# Minibinder design against a Saprospiraceae single-stranded DNA-binding protein

The target is the single-stranded DNA-binding protein of a Saprospiraceae bacterium.

Target sequence: MKNLFNTVQLIGHLGQKPEIFTLETGRMVARVSLATNEQYYSSSGEKVNNTSWHNLVAWDKKANFLEKYFAKGNRVLVHGRIATRQYEDKNGIKRNVTEVIVSDLMKFDKSEV

Starting binder: SEKEEALLELYHKVSKAFQKVLMKILDKFEEKVGGLVDPIELEEMKEEIILIFGDGYIAVNRAIEEAAEKQ

The predicted pose of the binder on its target:
């Protein structure tokens, strides 16, 4: 396997239309959330649904691909890597965010035009 | 650039082709297997199929990227 140190695969649904931004460096970035769902039986035998939200980030060509061809609610397979970064919010507080840096993504919804 | 737009369109065409085939496989699998397992197990099986199928898609994309970089 290539990239054995940091790889992740996710199957889920996009939470909104991807948004693309161009940074001052000229690089393009797209951001969108991804919902993944897990179902299992509790110890009492009842179905439990668990939804986790992931921050998808795509750069340059992948950003254009995501912005141009994907939409809210699309069911997607995502391959990428996990990255954690810090930023300072508007109140000056340091925050950590975990992102999935997209290397490949494919939708598999039923036919869409 | 024209080269970048053509490459993006190629990624799109490849993605659409894989999507079409994957959806046919998943629909047929559910048709044949859906009555034999509970719904949670069915969805887990379909997810495994998607992941395995996705490896082929990723390999094709890597080959395209590698070829484009050599140009």
């Amino acid at each position: 396997m290539k990239n054995l140190f940091n790889t992740v695969q996710l199957i889920g649904h996009l939470g909104q239309k991807p948004e693309i931004f161009t940074l001052e460096t000229g690089r393009m970035v797209a951001r969108v959330s991804l919902a993944t769902n897990e179902q299992y039986y509790s110890s009492s035998g009842e179905k439990v649904n668990n939804t986790s939200w992931h921050n998808l980030v795509a750069w340059d060509k992948k950003a254009n691909f995501l912005e141009k061809y994907f939409a809210k609610g699309n069911r997607v397979l995502v391959h990428g890597r996990i990255a954690t970064r810090q930023y300072e919010d508007k109140n000056g507080i340091k925050r950590n965010v975990t992102e999935v840096i997209v290397s490949d993504l494919m939708k598999f919804d039923k036919s869409e035009v | 650039s024209e080269k970048e737009e053509a490459l993006l369109e190629l990624y799109h065409k490849v993605s659409k082709a894989f999507q079409k085939v994957l959806m046919k496989i998943l629909d047929k699998f559910e048709e044949k297997v859906g009555g034999l397992v509970d719904p949670i197990e069915l969805e887990e099986m379909k997810e495994e199929i998607i992941l395995i199928f996705g490896d082929g898609y990723i390999a094709v994309n890597r080959a395209i990227e590698e070829a484009a970089e050599k140009q």

None of these binders has been made or assayed, so all structures and outcomes are predictions.

## The target's strands and the loop beyond them

The first mutant combines Q19R and R62Y. Binder Q19 lies against target K107 and F108 and hydrogen-bonds to the D109 backbone, while binder R62 forms a salt bridge with target D104. The mutant scores below the starting design. R19 pairs with target E112 but sits near the like charge of K107, and Y62 gives up the salt bridge. Either cost could explain the drop.

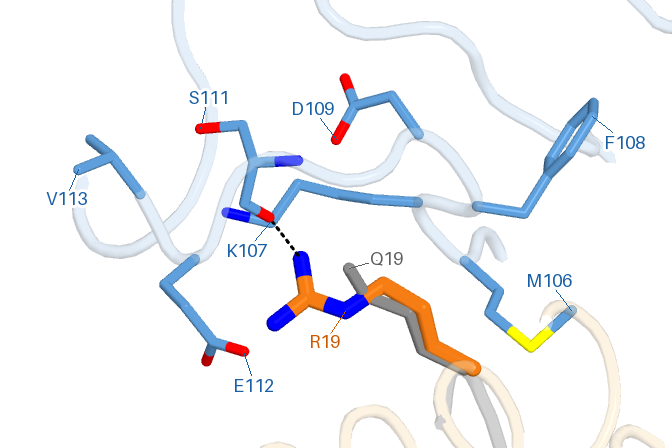
Q19R near target K107, F108, D109 and E112, with the old side chain gray, the new one orange and target residues blue. These views use one predicted model apiece and draw its polar contacts as dashes; the text follows the consensus of the predictions, so the two can differ.

Next, the starting design receives H12Y and G54F. H12 rests on target Y69, and G54, lacking a side chain, only grazes target L77. This mutant is superior by the score and becomes the best design so far. Y12 reaches target F65 as well as Y69, and F54 covers target L77, V78, H79 and M106. Filling the space over these largely nonpolar strand residues probably helps, though both rings may contribute.

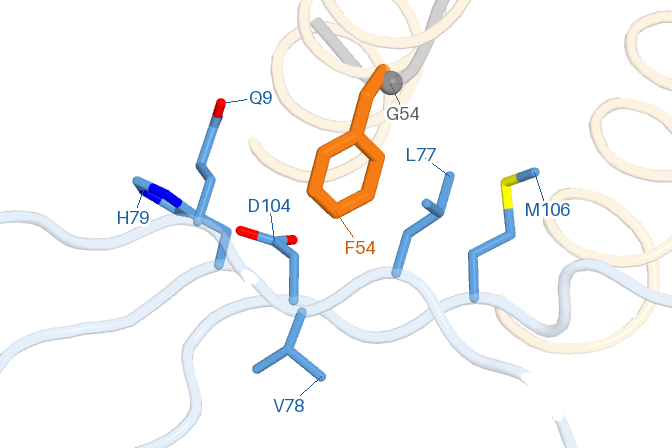
G54F beside target L77, V78, H79 and M106.

L7F and F54R replace a leucine that brushes target K61 and the new ring on the strands. The result scores far below the best design so far. F7 leans on target K61, while R54 hydrogen-bonds to target Q9 and keeps L77 but loses V78, H79 and M106. A flexible, charged side chain is probably a poor cover for this patch.

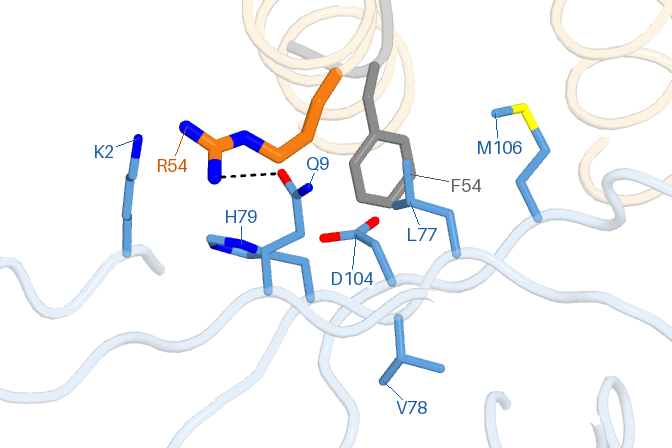
F54R with target Q9, L77, V78, H79 and M106.

K16Q and L51Y alter residues in faint contact with target E112 and Q9, respectively. The score is about level, and neither mutation is kept. Q16 has no lasting partner, and Y51 lies against target Q9 and I11, so added contact need not improve a design.

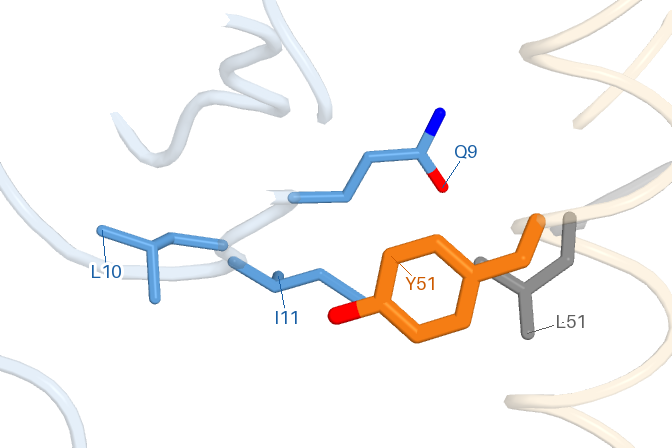
L51Y next to target Q9, L10 and I11.

F54Y adds a hydroxyl to the ring covering target L77, V78, H79 and M106, and D55Q changes a residue just within reach of target Q9. By the score, the pair is far inferior. Y54 keeps the ring's contacts and hydrogen-bonds to the target backbone at L77, H79, D104 and L105. Q55 stays marginal, and binder F18 loses target M106. The new bonds may not repay the cost of stripping water from the hydroxyl and making room for it.

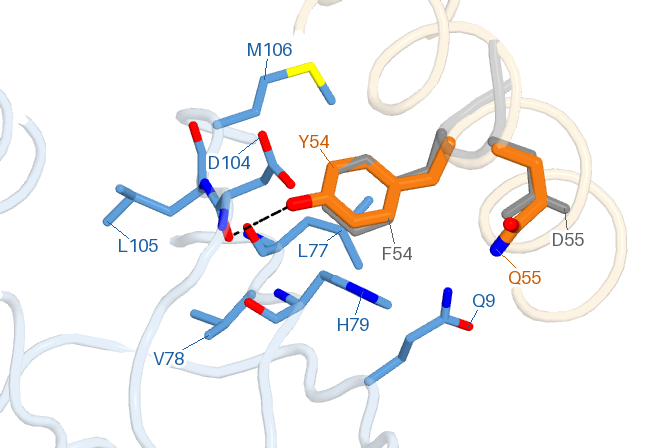
F54Y and D55Q among target Q9, L77, H79, D104, L105 and M106.

S15N and Q19N both change the binder's first helix. S15 scarcely reaches target F65 and M106, while Q19 meets target K107 and bonds to the D109 backbone. The mutant scores above the best design so far, and both mutations carry forward. N15 fits against target M106 and K107 and bonds to the K107 backbone. N19 retains the bond to target D109 and contacts F108. Short amides seem to suit this accessible backbone, although their separate effects are unknown.

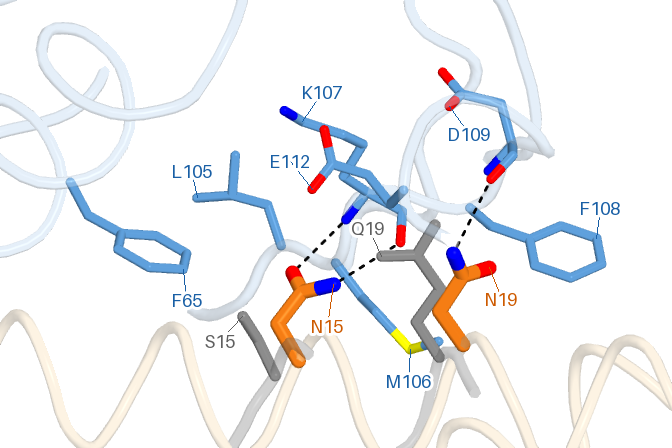
S15N and Q19N along target M106, K107, F108 and D109.

N15L removes the amide bonded to target K107, and N61K replaces a residue now only skimming target D104. Together they score below the best design so far. L15 contacts target F65, F70 and K107, and binder K61 forms a salt bridge with target D104. However, binder positions 12 and 15 both lose their hydrogen bonds to target K107, which may outweigh those gains.

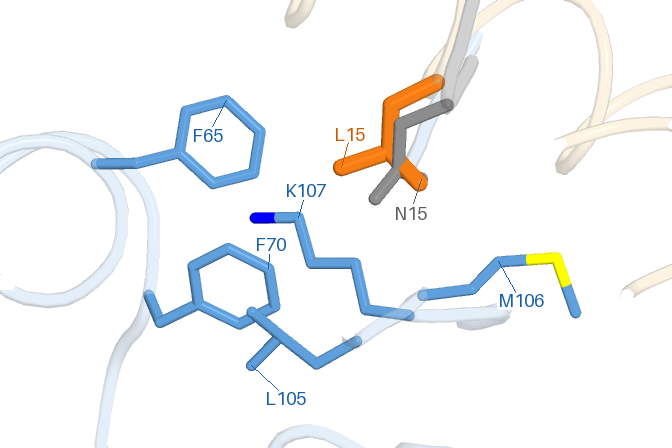
N15L with target F65, F70, M106 and K107.

## The target's helix and the interface edges

In the L8F, E9R mutant, the original leucine sits against target N64, F65, K68 and Y69, and the glutamate grazes Y69. The mutant is inferior by the score. F8 contacts target K61 and N64, leaving the aromatic residues behind, and R9 remains peripheral. The larger ring probably cannot settle where leucine does.

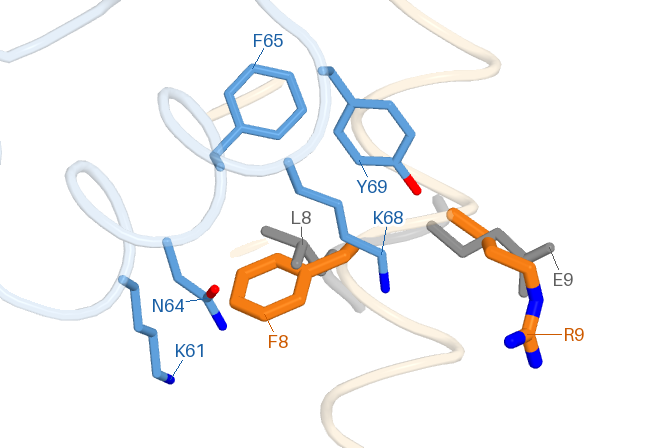
L8F and E9R beside target K61, N64, F65, K68 and Y69.

N19Q restores glutamine where asparagine touches target F108 and bonds to D109, and L26I changes a residue at the fringe of target F108. The score hardly moves, so the best design so far stands. Both new residues make the same contacts as the old. Either amide appears to serve at position 19, which suggests that S15N matters more in the earlier gain.

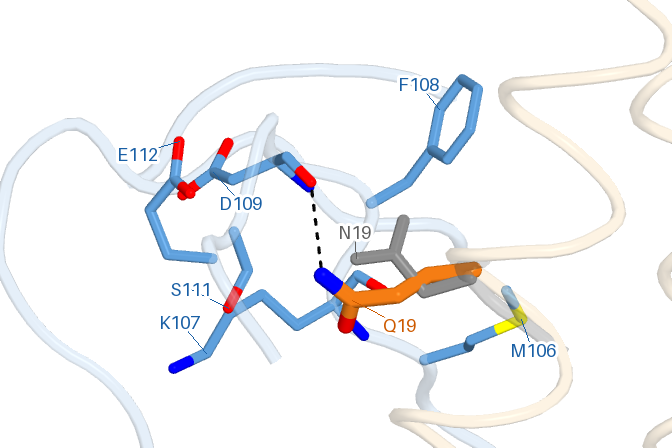
N19Q near target K107, F108 and D109.

I40Y and E65Q lie at opposite ends of the binder's second helix. I40 nestles against target Q39, Y40, Y41 and K47, and E65 pairs with target K62. The mutant scores about the same and is not kept. Neither new residue holds a steady contact, so these outlying interactions seem to add little to predicted binding.

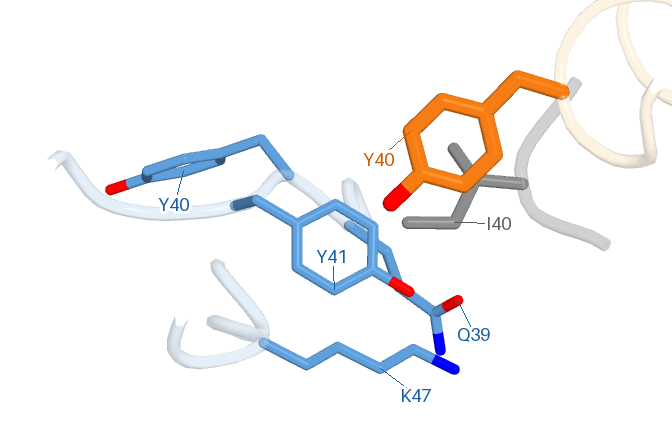
I40Y with target Q39, Y40, Y41 and K47.

## The central patch and its flanks

Y12M comes with F54Y. Y12 lies against target F65, Y69 and K107 and hydrogen-bonds to K107 and E112, while F54 covers the strands around target L77 and M106. This combination scores far below the best design so far. M12 touches target F65, Y69 and F70 without those bonds. Y54 bonds to the backbone of target D104 and L105 but loses V78. The hydroxyl is again suspect, though the change at position 12 may share the blame.

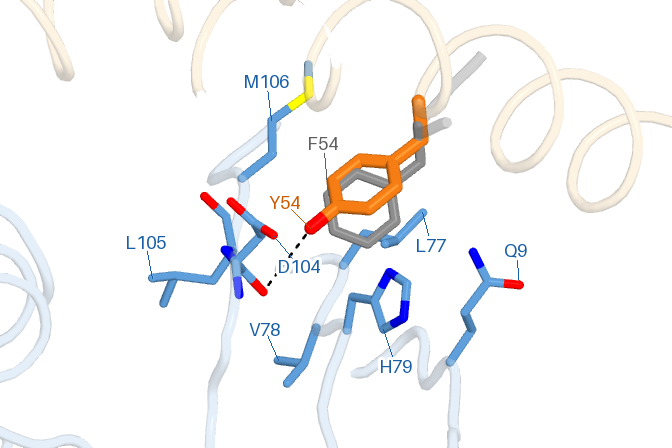
F54Y against target L77, V78, H79, D104, L105 and M106.

L8F returns with E9P, replacing the leucine on target N64, F65, K68 and Y69 and the glutamate beside Y69. The score puts this mutant far below the best design so far. F8 meets target K61, N64 and Y69 but misses F65, and P9 has little contact. Since the drop exceeds that of L8F with E9R, proline probably adds a penalty by disturbing the binder helix's backbone hydrogen bonding.

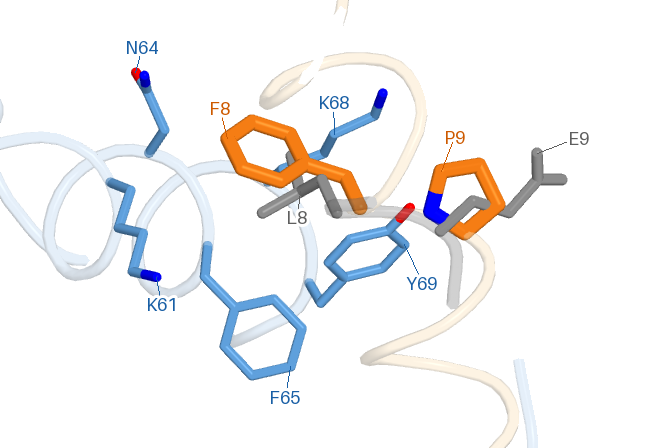
L8F and E9P alongside target K61, N64, F65, K68 and Y69.

V21I and E44R change residues with no stable hold on the target. The score is essentially unchanged, and both are set aside. Neither replacement engages the target, which likely explains why even a charge reversal is tolerated.

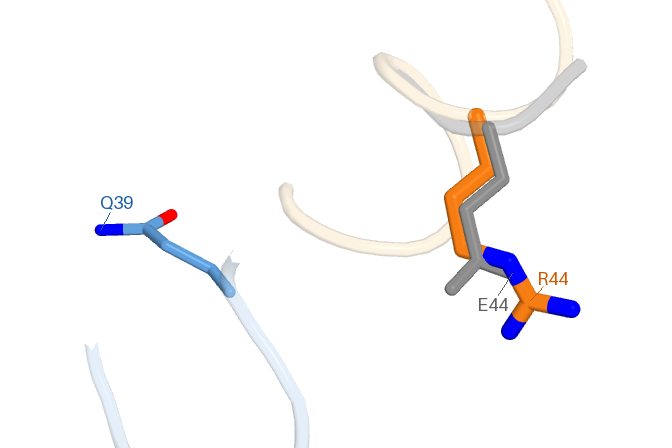
E44R shown with target Q39.

L26I and F54E change the leucine skimming target F108 and the ring spanning target L77, V78, H79, D104 and M106. The mutant is far inferior by the score. I26 loses contact, and E54 retains only target L77. Because L26I is tolerated alongside N19Q, the likelier cause is glutamate, which uncovers nonpolar surface and brings a charge that is costly to bury.

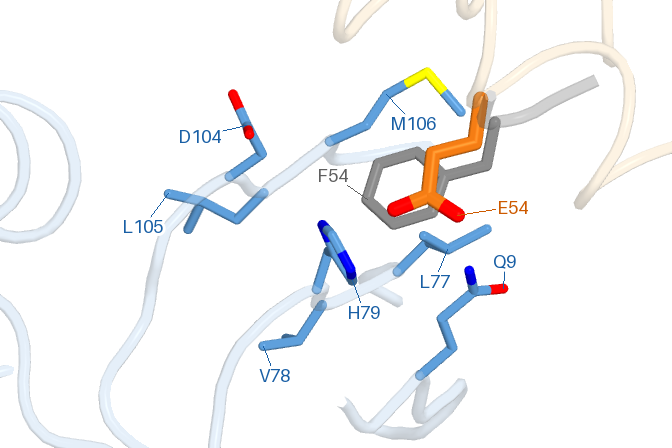
F54E facing target L77, V78, H79, D104 and M106.

Y11K and I50A replace a tyrosine resting on target F65 and an isoleucine touching target I11, L77 and F108. This mutant scores above the best design so far and takes its place. Binder K11 only brushes target F65, and A50 keeps just target F108. Meanwhile, binder N15 gains contact with target F65 and a bond to the L105 backbone. Less bulk may let the helices seat better, but the contacts do not clearly explain the gain or assign it to either mutation.

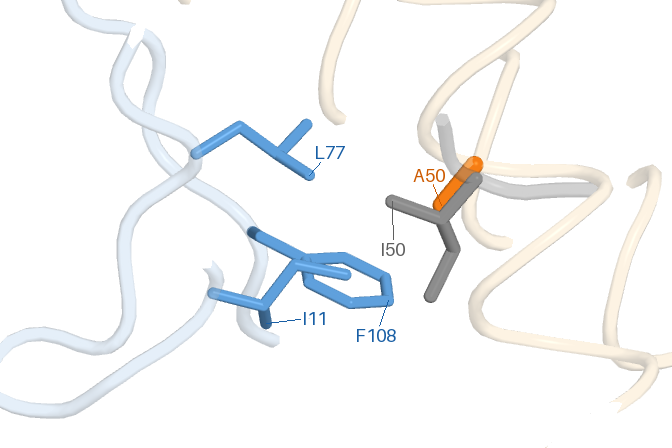
I50A near target I11, L77 and F108.

F18Y and L22W enlarge residues that both touch target M106, with L22 also reaching target F108. They score below the best design so far. Y18 keeps target M106, W22 holds only target F108, and binder N15 loses its newly gained contacts. The extra bulk may push the first helix out of position.

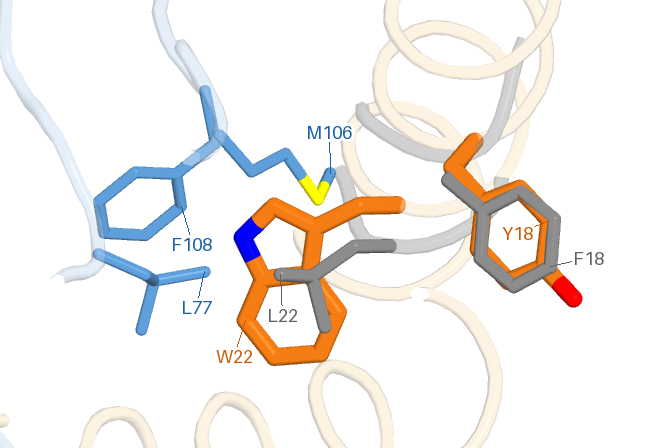
F18Y and L22W beside target L77, M106 and F108.

E47W is paired with F54Y. E47 touches target I11 and forms a salt bridge with R75, while F54 covers target L77 to H79 and D104 to M106. By the score, the result is far inferior. W47 lies against target I11, R75 and F108 without the salt bridge, and Y54 again bonds to the target backbone. F54Y is never tested alone, but large drops with three different partners point to its hydroxyl.

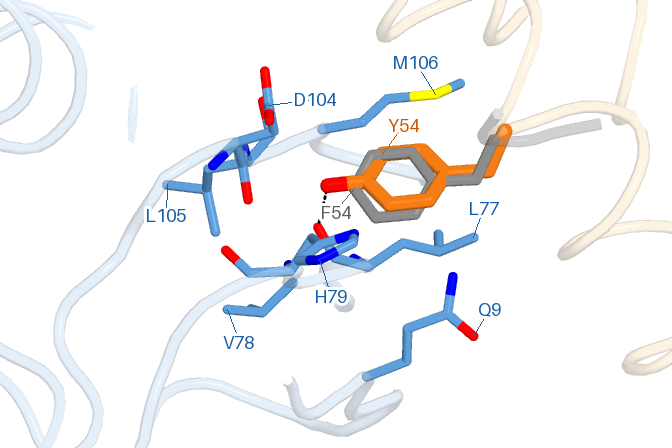
F54Y amid target L77, V78, H79, D104, L105 and M106.

L8N and R62D replace the leucine on target F65 and Y69 and the arginine paired with target D104. The mutant scores on a par with the best design so far and is not adopted. N8 keeps target F65 and bonds to the K61 backbone. D62 sits near the like charge of target D104, while binder E65 gains a salt bridge with target K61. These gains and losses may cancel.

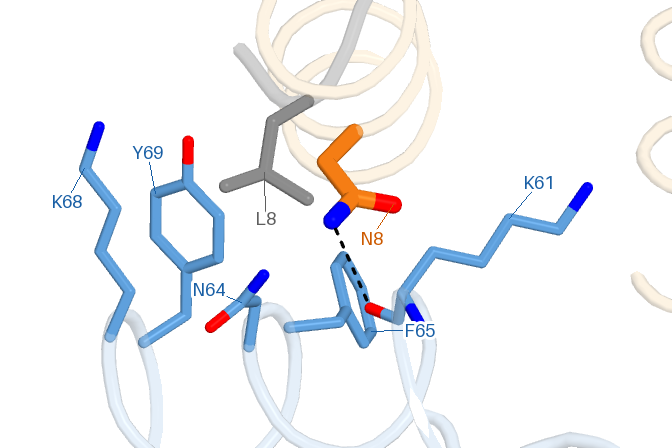
L8N with target K61, N64, F65, K68 and Y69.

## The whole interface

The best design overall carries Y11K, H12Y, S15N, Q19N, I50A and G54F. It scores far above the start, and its interface is predicted with confidence.

Final binder: SEKEEALLELKYKVNKAFNKVLMKILDKFEEKVGGLVDPIELEEMKEEIALIFFDGYIAVNRAIEEAAEKQ

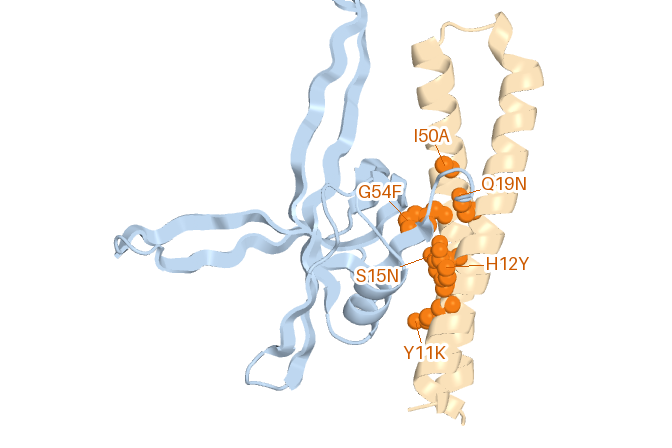
The final complex, with the target pale blue, the binder pale orange and side chains that differ from the start as orange spheres.

Above all, the predictions favor phenylalanine at binder position 54, covering target L77 to H79 and D104 to M106. On the first helix, they favor tyrosine at 12 against target F65, Y69 and K107, asparagine at 15 bonding to the target backbone at L105 and K107, and either amide at 19 for the backbone of target D109. Binder F18 and L22 suit the surface around target M106 and F108, and alanine at 50 is favored together with lysine at 11. The contacts at binder positions 40, 62 and 65 appear more dispensable.

The predictions argue against a charge or hydroxyl at binder position 54, phenylalanine at 8, proline at 9, leucine at 15, and enlarging 18 and 22 together, though each lesson comes from paired mutations. Overall, they favor a well-fitted nonpolar center flanked by amides that reach the target's backbone.